# An antibody Fv against a 3-hydroxyacyl-[acyl-carrier-protein] dehydratase

The target is a 3-hydroxyacyl-[acyl-carrier-protein] dehydratase from Micromonosporaceae.

Target sequence: MDESGLTARAEVIADPNDPVFTGHYPGFPVLPGAFVLEFADQAVRRWLGDEQARLVAVERARFLQPVYPGDHLQLDLVLTPSEDGLRSTTSVSTSAGPVAEIRLRHATGVLA

Starting Fv, numbered sequentially along each chain (VH and VL): VH: QVQLVQSGAEVKKPGASVKVSCKASGYTEIQSYFHWVRQAPGQGLEWMGEINPNSGERNYNEKFNTRVTMTRDTSTSTVYMELSSLRSEDTAVYYCVLEIDGWYPYYLDYWGQGTTVTVSS VL: DIQLTQSPSFLSASVGDRVTITCSASTSVLYVEWYQQKPGKAPKLLIYTTSNLQSGVPSRFSGSGSGTEFTLTISSLQPEDFATYYCHQDRNFKYTFGQGTKLEIK

This is the structural model for those sequences.
């Protein structure tokens, strides 16, 4: 009965031509780090299964350093249950150090 | 100029509950988080949890999870911390702290004056 | 749940001394903040993001470190530096403080 959450890791290369760089998240201004939000969202959805989760909220986001095209990103996820699905914290880093920390909430309601 | 004004001192018996208020003025715009931090006499600082005053989202320290409730009233720019089942070791100064989220740098910069809660028989 | 342990817990030093306070984390953290607290008052931020001096803080204060080991240094201790000092971290939005270091001026 461990409530400390599950951990996962993903690696992403910041391809400047990747359509994810054009995404927008609710309630948060579009910043140079906006594609980091997309990467975190995709990592959580991939962990859950793409068709089972919908991003409901960007609860918190901190942008510590810019991400440049071609950067190799390491995403460290901590995933915990929430009332209507899943809460996740994603720590994003490169070889140069921390880039972002993002807390998301996904709804995992009745999915196929 | 940000100001955080907390409710006055409280004296409680063991087993009771206490509810401390914190009213923000000056600046409480987008992506703010209120934290509660307590300090027992002669002791260090202990983080209790946080609340987003706009959305109501909460994140509690596990130590207090079963006894603490944080709420907000958006119409008055006020947040509340309620601690139930009080014990003598809950005697402390309780601080309301504002963190502005979404902009670098991120730290606990704005502190209320503190509310002394004394739990004694 | 990341624990921060400060060393020493208590320190007595003379005006003009160089003092160093250490903060050790139970696991790697991104950065730490340092706070100064005087009796009867709320904590005051000195250093943010490990090494950046907050506006209005004297240049005799400095911070350094990474990973699990961080330090606060006062290069030439002044009488007004009598206080308790706390390190703080917030990785994964879990906020923890060190137990504090009480600095007394001889």
């Amino acid at each position: 009965m461990d409530e400390s959450g599950l951990t996962a890791r993903a690696e992403v290369i910041a391809d400047p031509n990747d359509p994810v760089f054009t995404g927008h998240y609710p309630g948060f201004p579009v910043l140079p780090g906006a594609f980091v939000l997309e990467f975190a969202d995709q990592a959580v959805r991939r962990w859950l299964g793409d068709e089972q989760a919908r991003l409901v909220a960007v609860e918190r986001a901190r942008f510590l350093q810019p991400v440049y095209p071609g950067d190799h990103l390491q995403l460290d996820l901590v995933l915990t249950p929430s009332e209507d699905g899943l809460r996740s914290t994603t720590s994003v880093s490169t070889s140069a150090g921390p880039v972002a920390e993002i807390r998301l909430r996904h709804a995992t309601g009745v999915l196929a | 100029q940000v100001q955080l004004v907390q409710s006055g001192a409280e004296v409680k018996k063991p087993g009771a509950s206490v509810k401390v208020s914190c009213k923000a003025s000056g600046y409480t715009e987008i992506q703010s988080y209120f934290h509660w931090v307590r300090q027992a006499p002669g002791q260090g600082l202990e983080w209790m949890g946080e609340i987003n005053p706009n959305s109501g989202e909460r994140n509690y320290n596990e130590k207090f999870n079963t006894r603490v409730t944080m709420t907000r009233d958006t119409s008055t720019s006020t947040v509340y911390m309620e601690l139930s089942s009080l014990r003598s070791e809950d005697t402390a100064v309780y601080y309301c702290v504002l963190e502005i989220d979404g902009w670098y740098p991120y730290y606990l910069d704005y502190w209320g004056q503190g509310t002394t809660v004394t739990v004694s028989s | 749940d990341i624990q921060l342990t400060q060393s020493p817990s208590f320190l007595s030093a003379s005006v003009g001394d160089r003092v160093t306070i250490t903060c050790s984390a139970s696991t790697s953290v991104l950065y730490v903040e340092w706070y100064q607290q005087k009796p009867g008052k709320a904590p005051k931020l000195l250093i943010y993001t490990t090494s950046n001096l907050q506006s209005g803080v004297p240049s005799r204060f400095s911070g350094s470190g990474s990973g699990t080991e961080f330090t606060l240094t006062i290069s030439s201790l002044q009488p007004e530096d009598f206080a308790t000092y706390y390190c703080h971290q917030d990785r994964n939005f879990k906020y923890t403080f060190g137990q504090g270091t009480k600095l007394e001026i001889k």

All structures, and all effects of changes on binding, are computed rather than measured.

## The loops facing target Arg60 and Arg62

The starting Fv is the first template, and it receives VH E99Q/Y106I and VL L30N. VH Glu99 forms salt bridges with target Arg60 and Arg62. VH Tyr106 lies against target Arg62 and Leu64 and hydrogen-bonds to the Phe63 backbone, while VL Leu30 rests on target Pro98 and Glu101. Computed binding goes down. VH Gln99 keeps only a hydrogen bond to Arg60 and VH Ile106 loses steady contact, although VL Asn30 hydrogen-bonds to Glu101. Losing a negative charge beside the arginines is a likely cost.

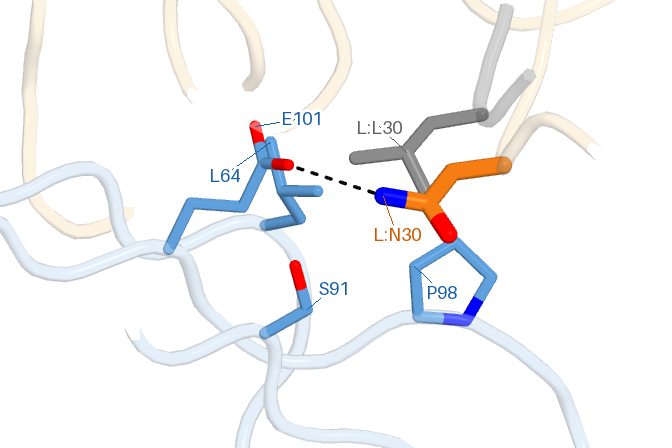
VL L30N near target Pro98 and Glu101, with the old side chain gray, the new one orange and target residues blue. The close-ups each come from a single predicted structure, whose polar contacts are dashed; the discussion ignores those that don't recur across predictions.

The next variant combines VH E99Q with VL Y31W/D90L. VL Tyr31 touches target Leu64, and VL Asp90, like VH Glu99, pairs with target Arg62, though it also lies near the similarly charged Glu101. These changes are predicted to weaken binding greatly. The model cannot place the Fv reliably, plausibly because Arg62 loses both acidic partners.

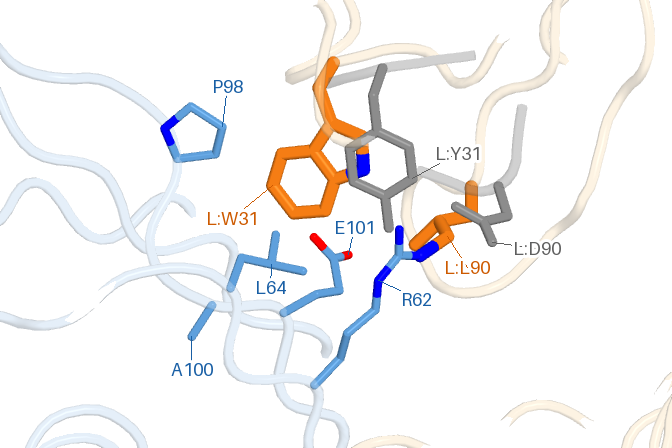
VL Y31W/D90L beside target Arg62, Leu64 and Glu101.

In VH N59D/Y106D with VL F93T, the changes fall on VH Asn59, which leans on target Arg103, on VH Tyr106 beside target Leu64, and on VL Phe93, which nestles among target Arg60, Arg62, Thr89, Glu101, Ile102 and Arg103. The variant is predicted to bind far more weakly. No dependable structure emerges, but extra acids evidently do not make up for what is removed.

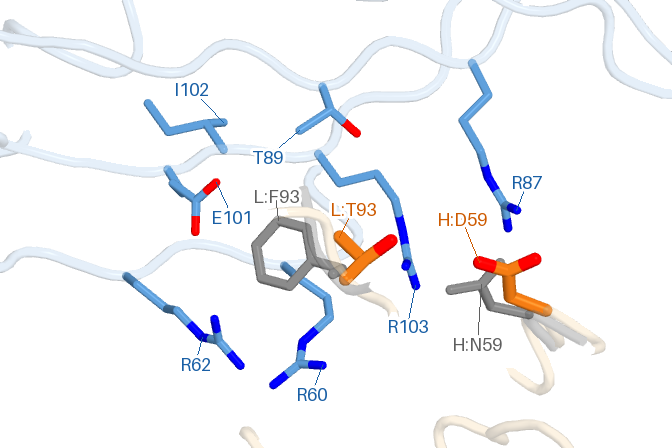
VL F93T and VH N59D, overlaid on the template's pose, near target Arg60, Arg87 and Arg103.

VH E99D with VL L30I/Y95R shortens the bridging glutamate, reshapes the leucine on target Pro98 and replaces VL Tyr95, which hydrogen-bonds to target Arg60 and Arg62. The set is predicted to be harmful. Its contacts are uncertain, though an arginine facing arginines could be repelled, and aspartate may fall short of them.

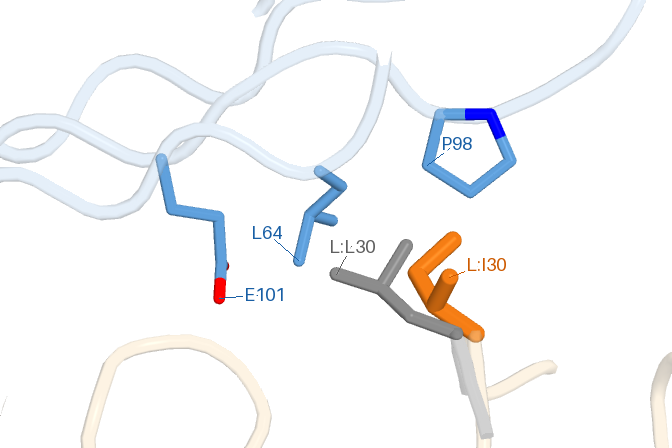
VL L30I, overlaid on the template's pose, near target Leu64, Pro98 and Glu101.

## CDR-L3 and the target's strands

VH Q31W with VL R91N/F93Y adds a hydroxyl to the ring lying between the target's arginines. VH Gln31 has no lasting contact, and VL Arg91 only grazes target Asp76, Ser91 and Glu101. Computed binding falls sharply. The hydroxyl may lack room, but without a trustworthy complex the cause stays open.

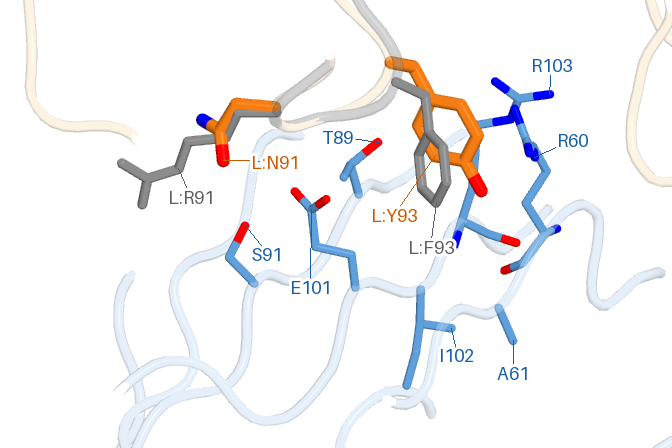
VL R91N/F93Y, overlaid on the template's pose, near target Arg60, Ser91 and Glu101.

VH Y106K with VL D90E/F93W alters residues that all touch target Arg62. By the model, this variant is much less likely to bind. Its placement is unresolved. A lysine near Arg62 and larger side chains in CDR-L3 could each contribute.

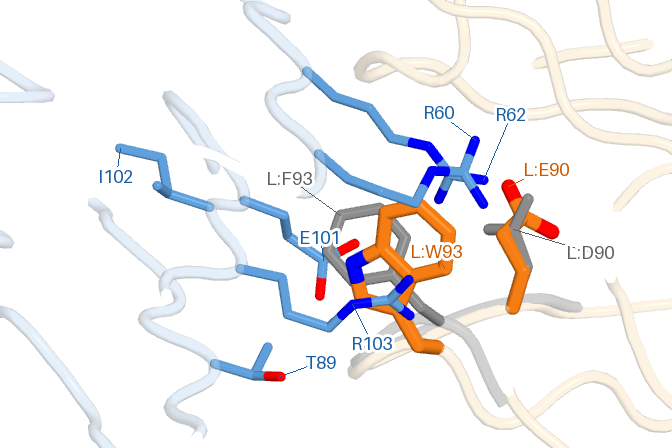
VL D90E/F93W, overlaid on the template's pose, near target Arg60, Arg62 and Glu101.

VH N59H with VL N92D/F93I changes two neighbours of target Arg103 along with VL Asn92, which touches target Thr89 and hydrogen-bonds to Ser91 and, through its backbone, to Glu101. Predicted binding is far weaker. The model settles on no clear arrangement. Glu101 may repel the new aspartate, and isoleucine, branched close to the backbone, may fit poorly.

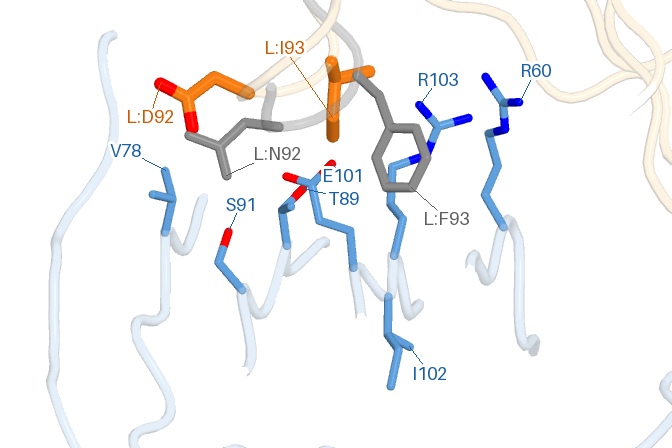
VL N92D/F93I, overlaid on the template's pose, near target Thr89, Ser91 and Glu101.

VH N59F/Y106G with VL F93L revisits the asparagine on target Arg103 and the two rings on target Arg62. The changes are predicted to be harmless but bring no clear gain, so the template stays. VH Phe59 lies against target Arg87 and Arg103, and VL Leu93 still meets Arg60 and Glu101. VH Gly106 only brushes Arg62, while VH Pro105 replaces VH Tyr104 against Leu64. Neither original ring is indispensable in this combination, perhaps because the new contacts offset the losses.

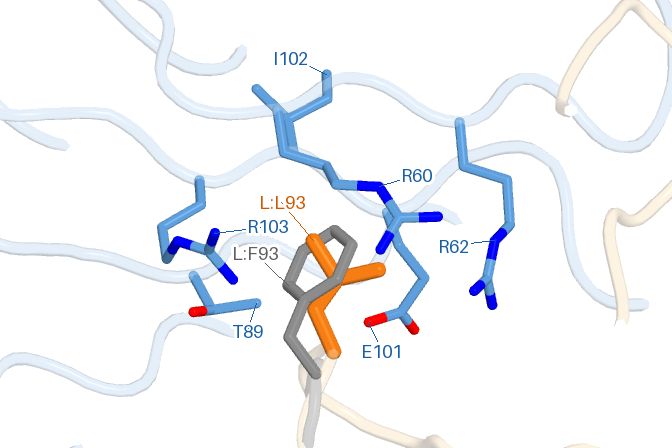
VL F93L among target Arg60, Arg62, Glu101 and Arg103.

## CDR-L1 and the surface around target Leu64 and Pro98

VH E99K/G102I with VL Y31W reverses the charge facing target Arg60 and Arg62, enlarges a glycine that skims target Ala61 and replaces the tyrosine on Leu64. Computed binding drops steeply. No reliable complex is found, and repulsion between the lysine and the arginines is the simplest inference.

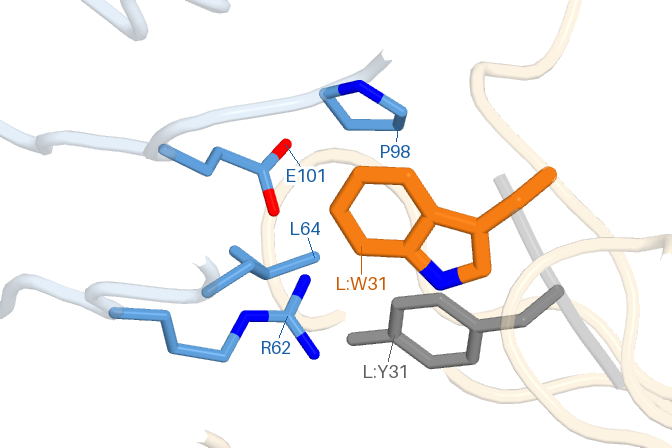
VL Y31W near target Arg62, Leu64 and Pro98.

Another variant carries VH Y33F and VL L30F/N92M. VH Tyr33 rests on target Arg60 and hydrogen-bonds to the Glu59 backbone, VL Leu30 meets Pro98 and Glu101, and VL Asn92 sits by Thr89 and Ser91. The set is predicted to strengthen binding and becomes the template. VH Phe33 stays on Arg60 without the hydrogen bond, and VL Phe30 also reaches Leu64. VL Met92 lies across target Val78, Thr89 and Ser91, keeping its backbone bond to Glu101, while VH Asp101 gains a salt bridge to Arg62. Broader nonpolar contact probably helps, though no single change can be credited.

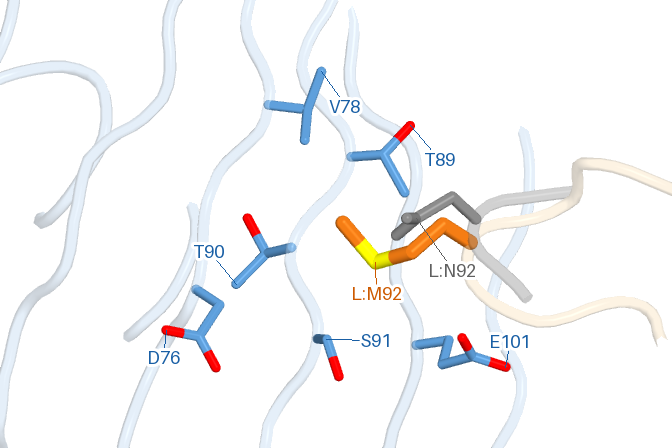
VL N92M beside target Val78, Thr89 and Ser91.

## CDR-H3 and its surroundings

On this template, VH E99W/P105S with VL K94I replaces the glutamate bridging target Arg60 and Arg62, plus two residues without stable contacts. The variant is predicted to bind more weakly. VH Trp99 finds no steady partner, and VH Tyr106 and VL Phe30 both leave target Leu64. The missing salt bridges are again the likely cost.

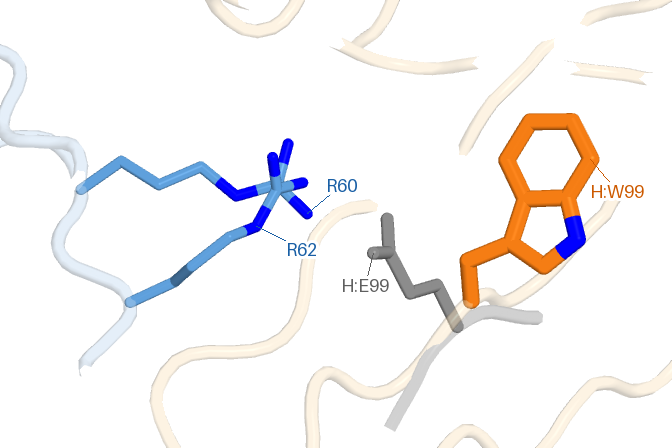
VH E99W near target Arg60 and Arg62.

VH D101W/Y106W with VL Y31R changes the aspartate paired with target Arg60 and Arg62 and two tyrosines that each now contact Arg62 and Leu64. This is predicted to be very harmful. VH Trp101 touches target Ala61 and VH Trp106 covers Arg62, Phe63 and Leu64, but VL Arg31 brings positive charge close to Arg62. The poorer charge match probably outweighs the added packing.

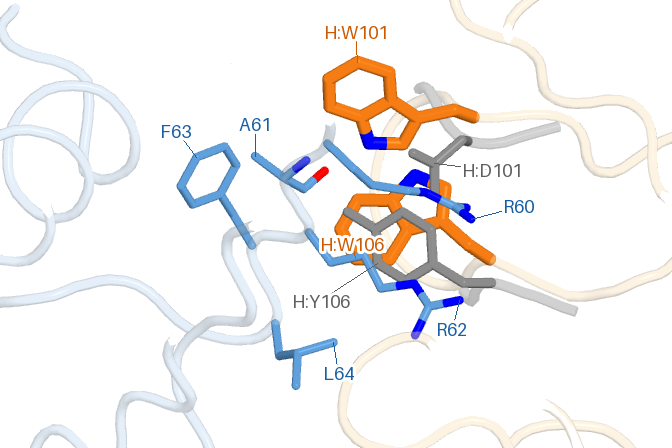
VH D101W/Y106W along target Arg60 to Leu64.

VH N59F/D101G with VL R91A replaces the same aspartate, the asparagine on target Arg103 and the arginine grazing target Asp76. Computed binding declines. VH Phe59 again meets Arg87 and Arg103, whereas VH Gly101 holds no contact and VL Ala91 hardly reaches Glu101. Removing an acid near the basic patch may be responsible.

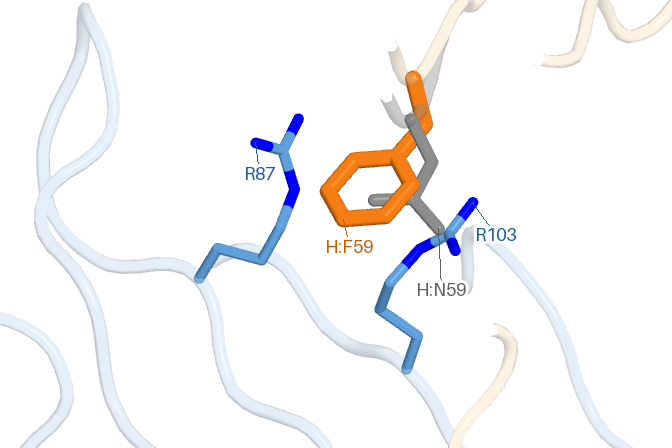
VH N59F beside target Arg87 and Arg103.

In VH P105S/D109R with VL R91K, neither original VH residue has a steady contact, and VL Arg91 only skims the target. The changes are predicted to be helpful, and this variant becomes the template. The new side chains scarcely engage the target. Elsewhere, VH Tyr104 gains contact with target Phe63 and Gln65, VL Asp90 no longer sits close to Glu101, and VH Asp101 loses its bridge to Arg62. The loops may have shifted favorably, since direct contacts do not explain the gain.

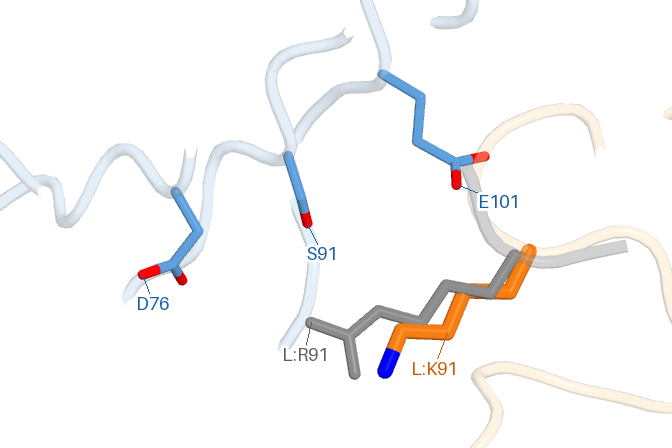
VL R91K near target Asp76, Ser91 and Glu101.

VH E99W/D101Q with VL D90S follows. VH Glu99 pairs with target Arg60 and Arg62, VL Asp90 pairs with Arg62, and VH Asp101 now lacks a steady partner. The model finds this variant far less likely to bind. It yields no credible complex, consistent with the arginines needing acidic partners.

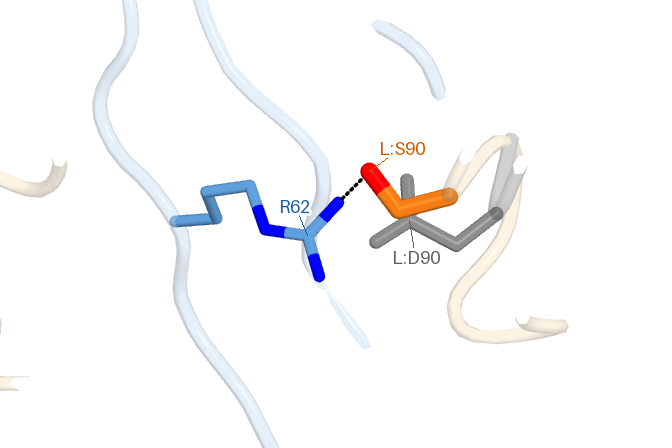
VL D90S beside target Arg62.

## The edge near target Arg87 and Val78

VH R58T with VL F30L/M92N changes an arginine whose backbone hydrogen-bonds to target Arg87, and restores the starting residues in place of the phenylalanine on Leu64 and the methionine on Val78. Computed binding goes down by a wide margin. VH Thr58 keeps the backbone bond, but VL Leu30 touches only Pro98, and VL Asn92 makes hydrogen bonds without covering Val78 or Thr89. The lost packing is the likely cause, although the VH change and a new approach of VH Glu62 to target Glu3 may contribute.

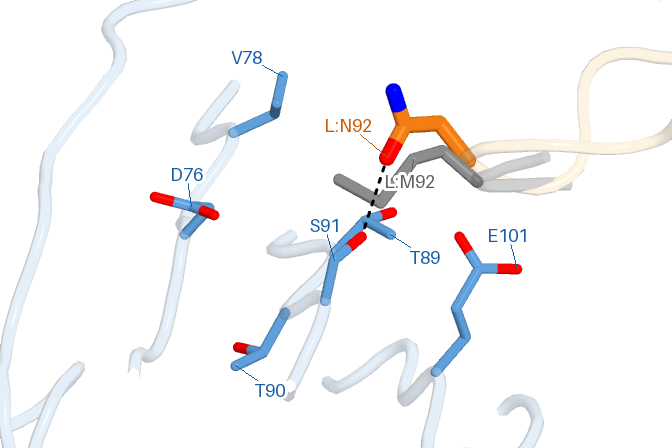
VL M92N near target Val78, Thr89 and Ser91.

## The whole interface

The best design carries VH Y33F/P105S/D109R and VL L30F/R91K/N92M. It is predicted to bind much more tightly than the starting Fv, with moderate confidence in the modelled interface.

Final sequence: VH: QVQLVQSGAEVKKPGASVKVSCKASGYTEIQSFFHWVRQAPGQGLEWMGEINPNSGERNYNEKFNTRVTMTRDTSTSTVYMELSSLRSEDTAVYYCVLEIDGWYSYYLRYWGQGTTVTVSS VL: DIQLTQSPSFLSASVGDRVTITCSASTSVFYVEWYQQKPGKAPKLLIYTTSNLQSGVPSRFSGSGSGTEFTLTISSLQPEDFATYYCHQDKMFKYTFGQGTKLEIK

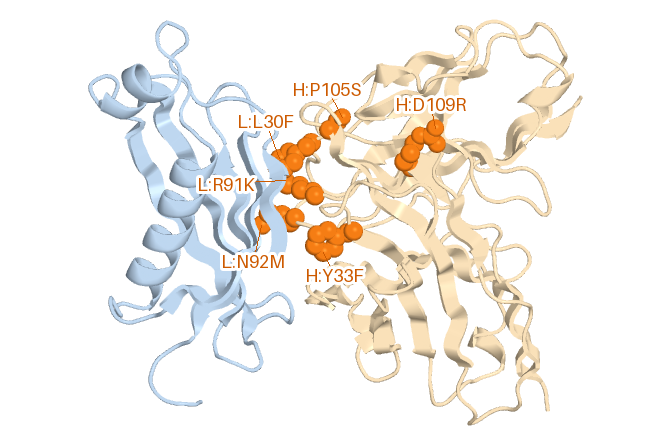
The final complex, with the target pale blue, the Fv pale orange and side chains that differ from the start as orange spheres.

The predictions favor acids facing the target's arginines: VH Glu99 at Arg60 and Arg62, VL Asp90 at Arg62, and the unvaried VH Glu50 and VH Glu57 toward Arg103 and Arg105. VL Tyr31 and VL Tyr95 add hydrogen bonds to Arg62. VL Phe93 fills the space among the arginines, and of its replacements only leucine appears in a variant that preserves computed binding.

Around this charged center, the predictions favor large, mostly nonpolar side chains: VL Phe30 over target Leu64 and Pro98, VL Met92 over Val78 and Thr89, and VH Tyr104 along Phe63 to Pro66. They disfavor removing the central acids, placing lysine or arginine beside target Arg60 and Arg62, and trimming the VL packing. Because every variant combines changes, these preferences are firmer for groups of positions than for any single residue.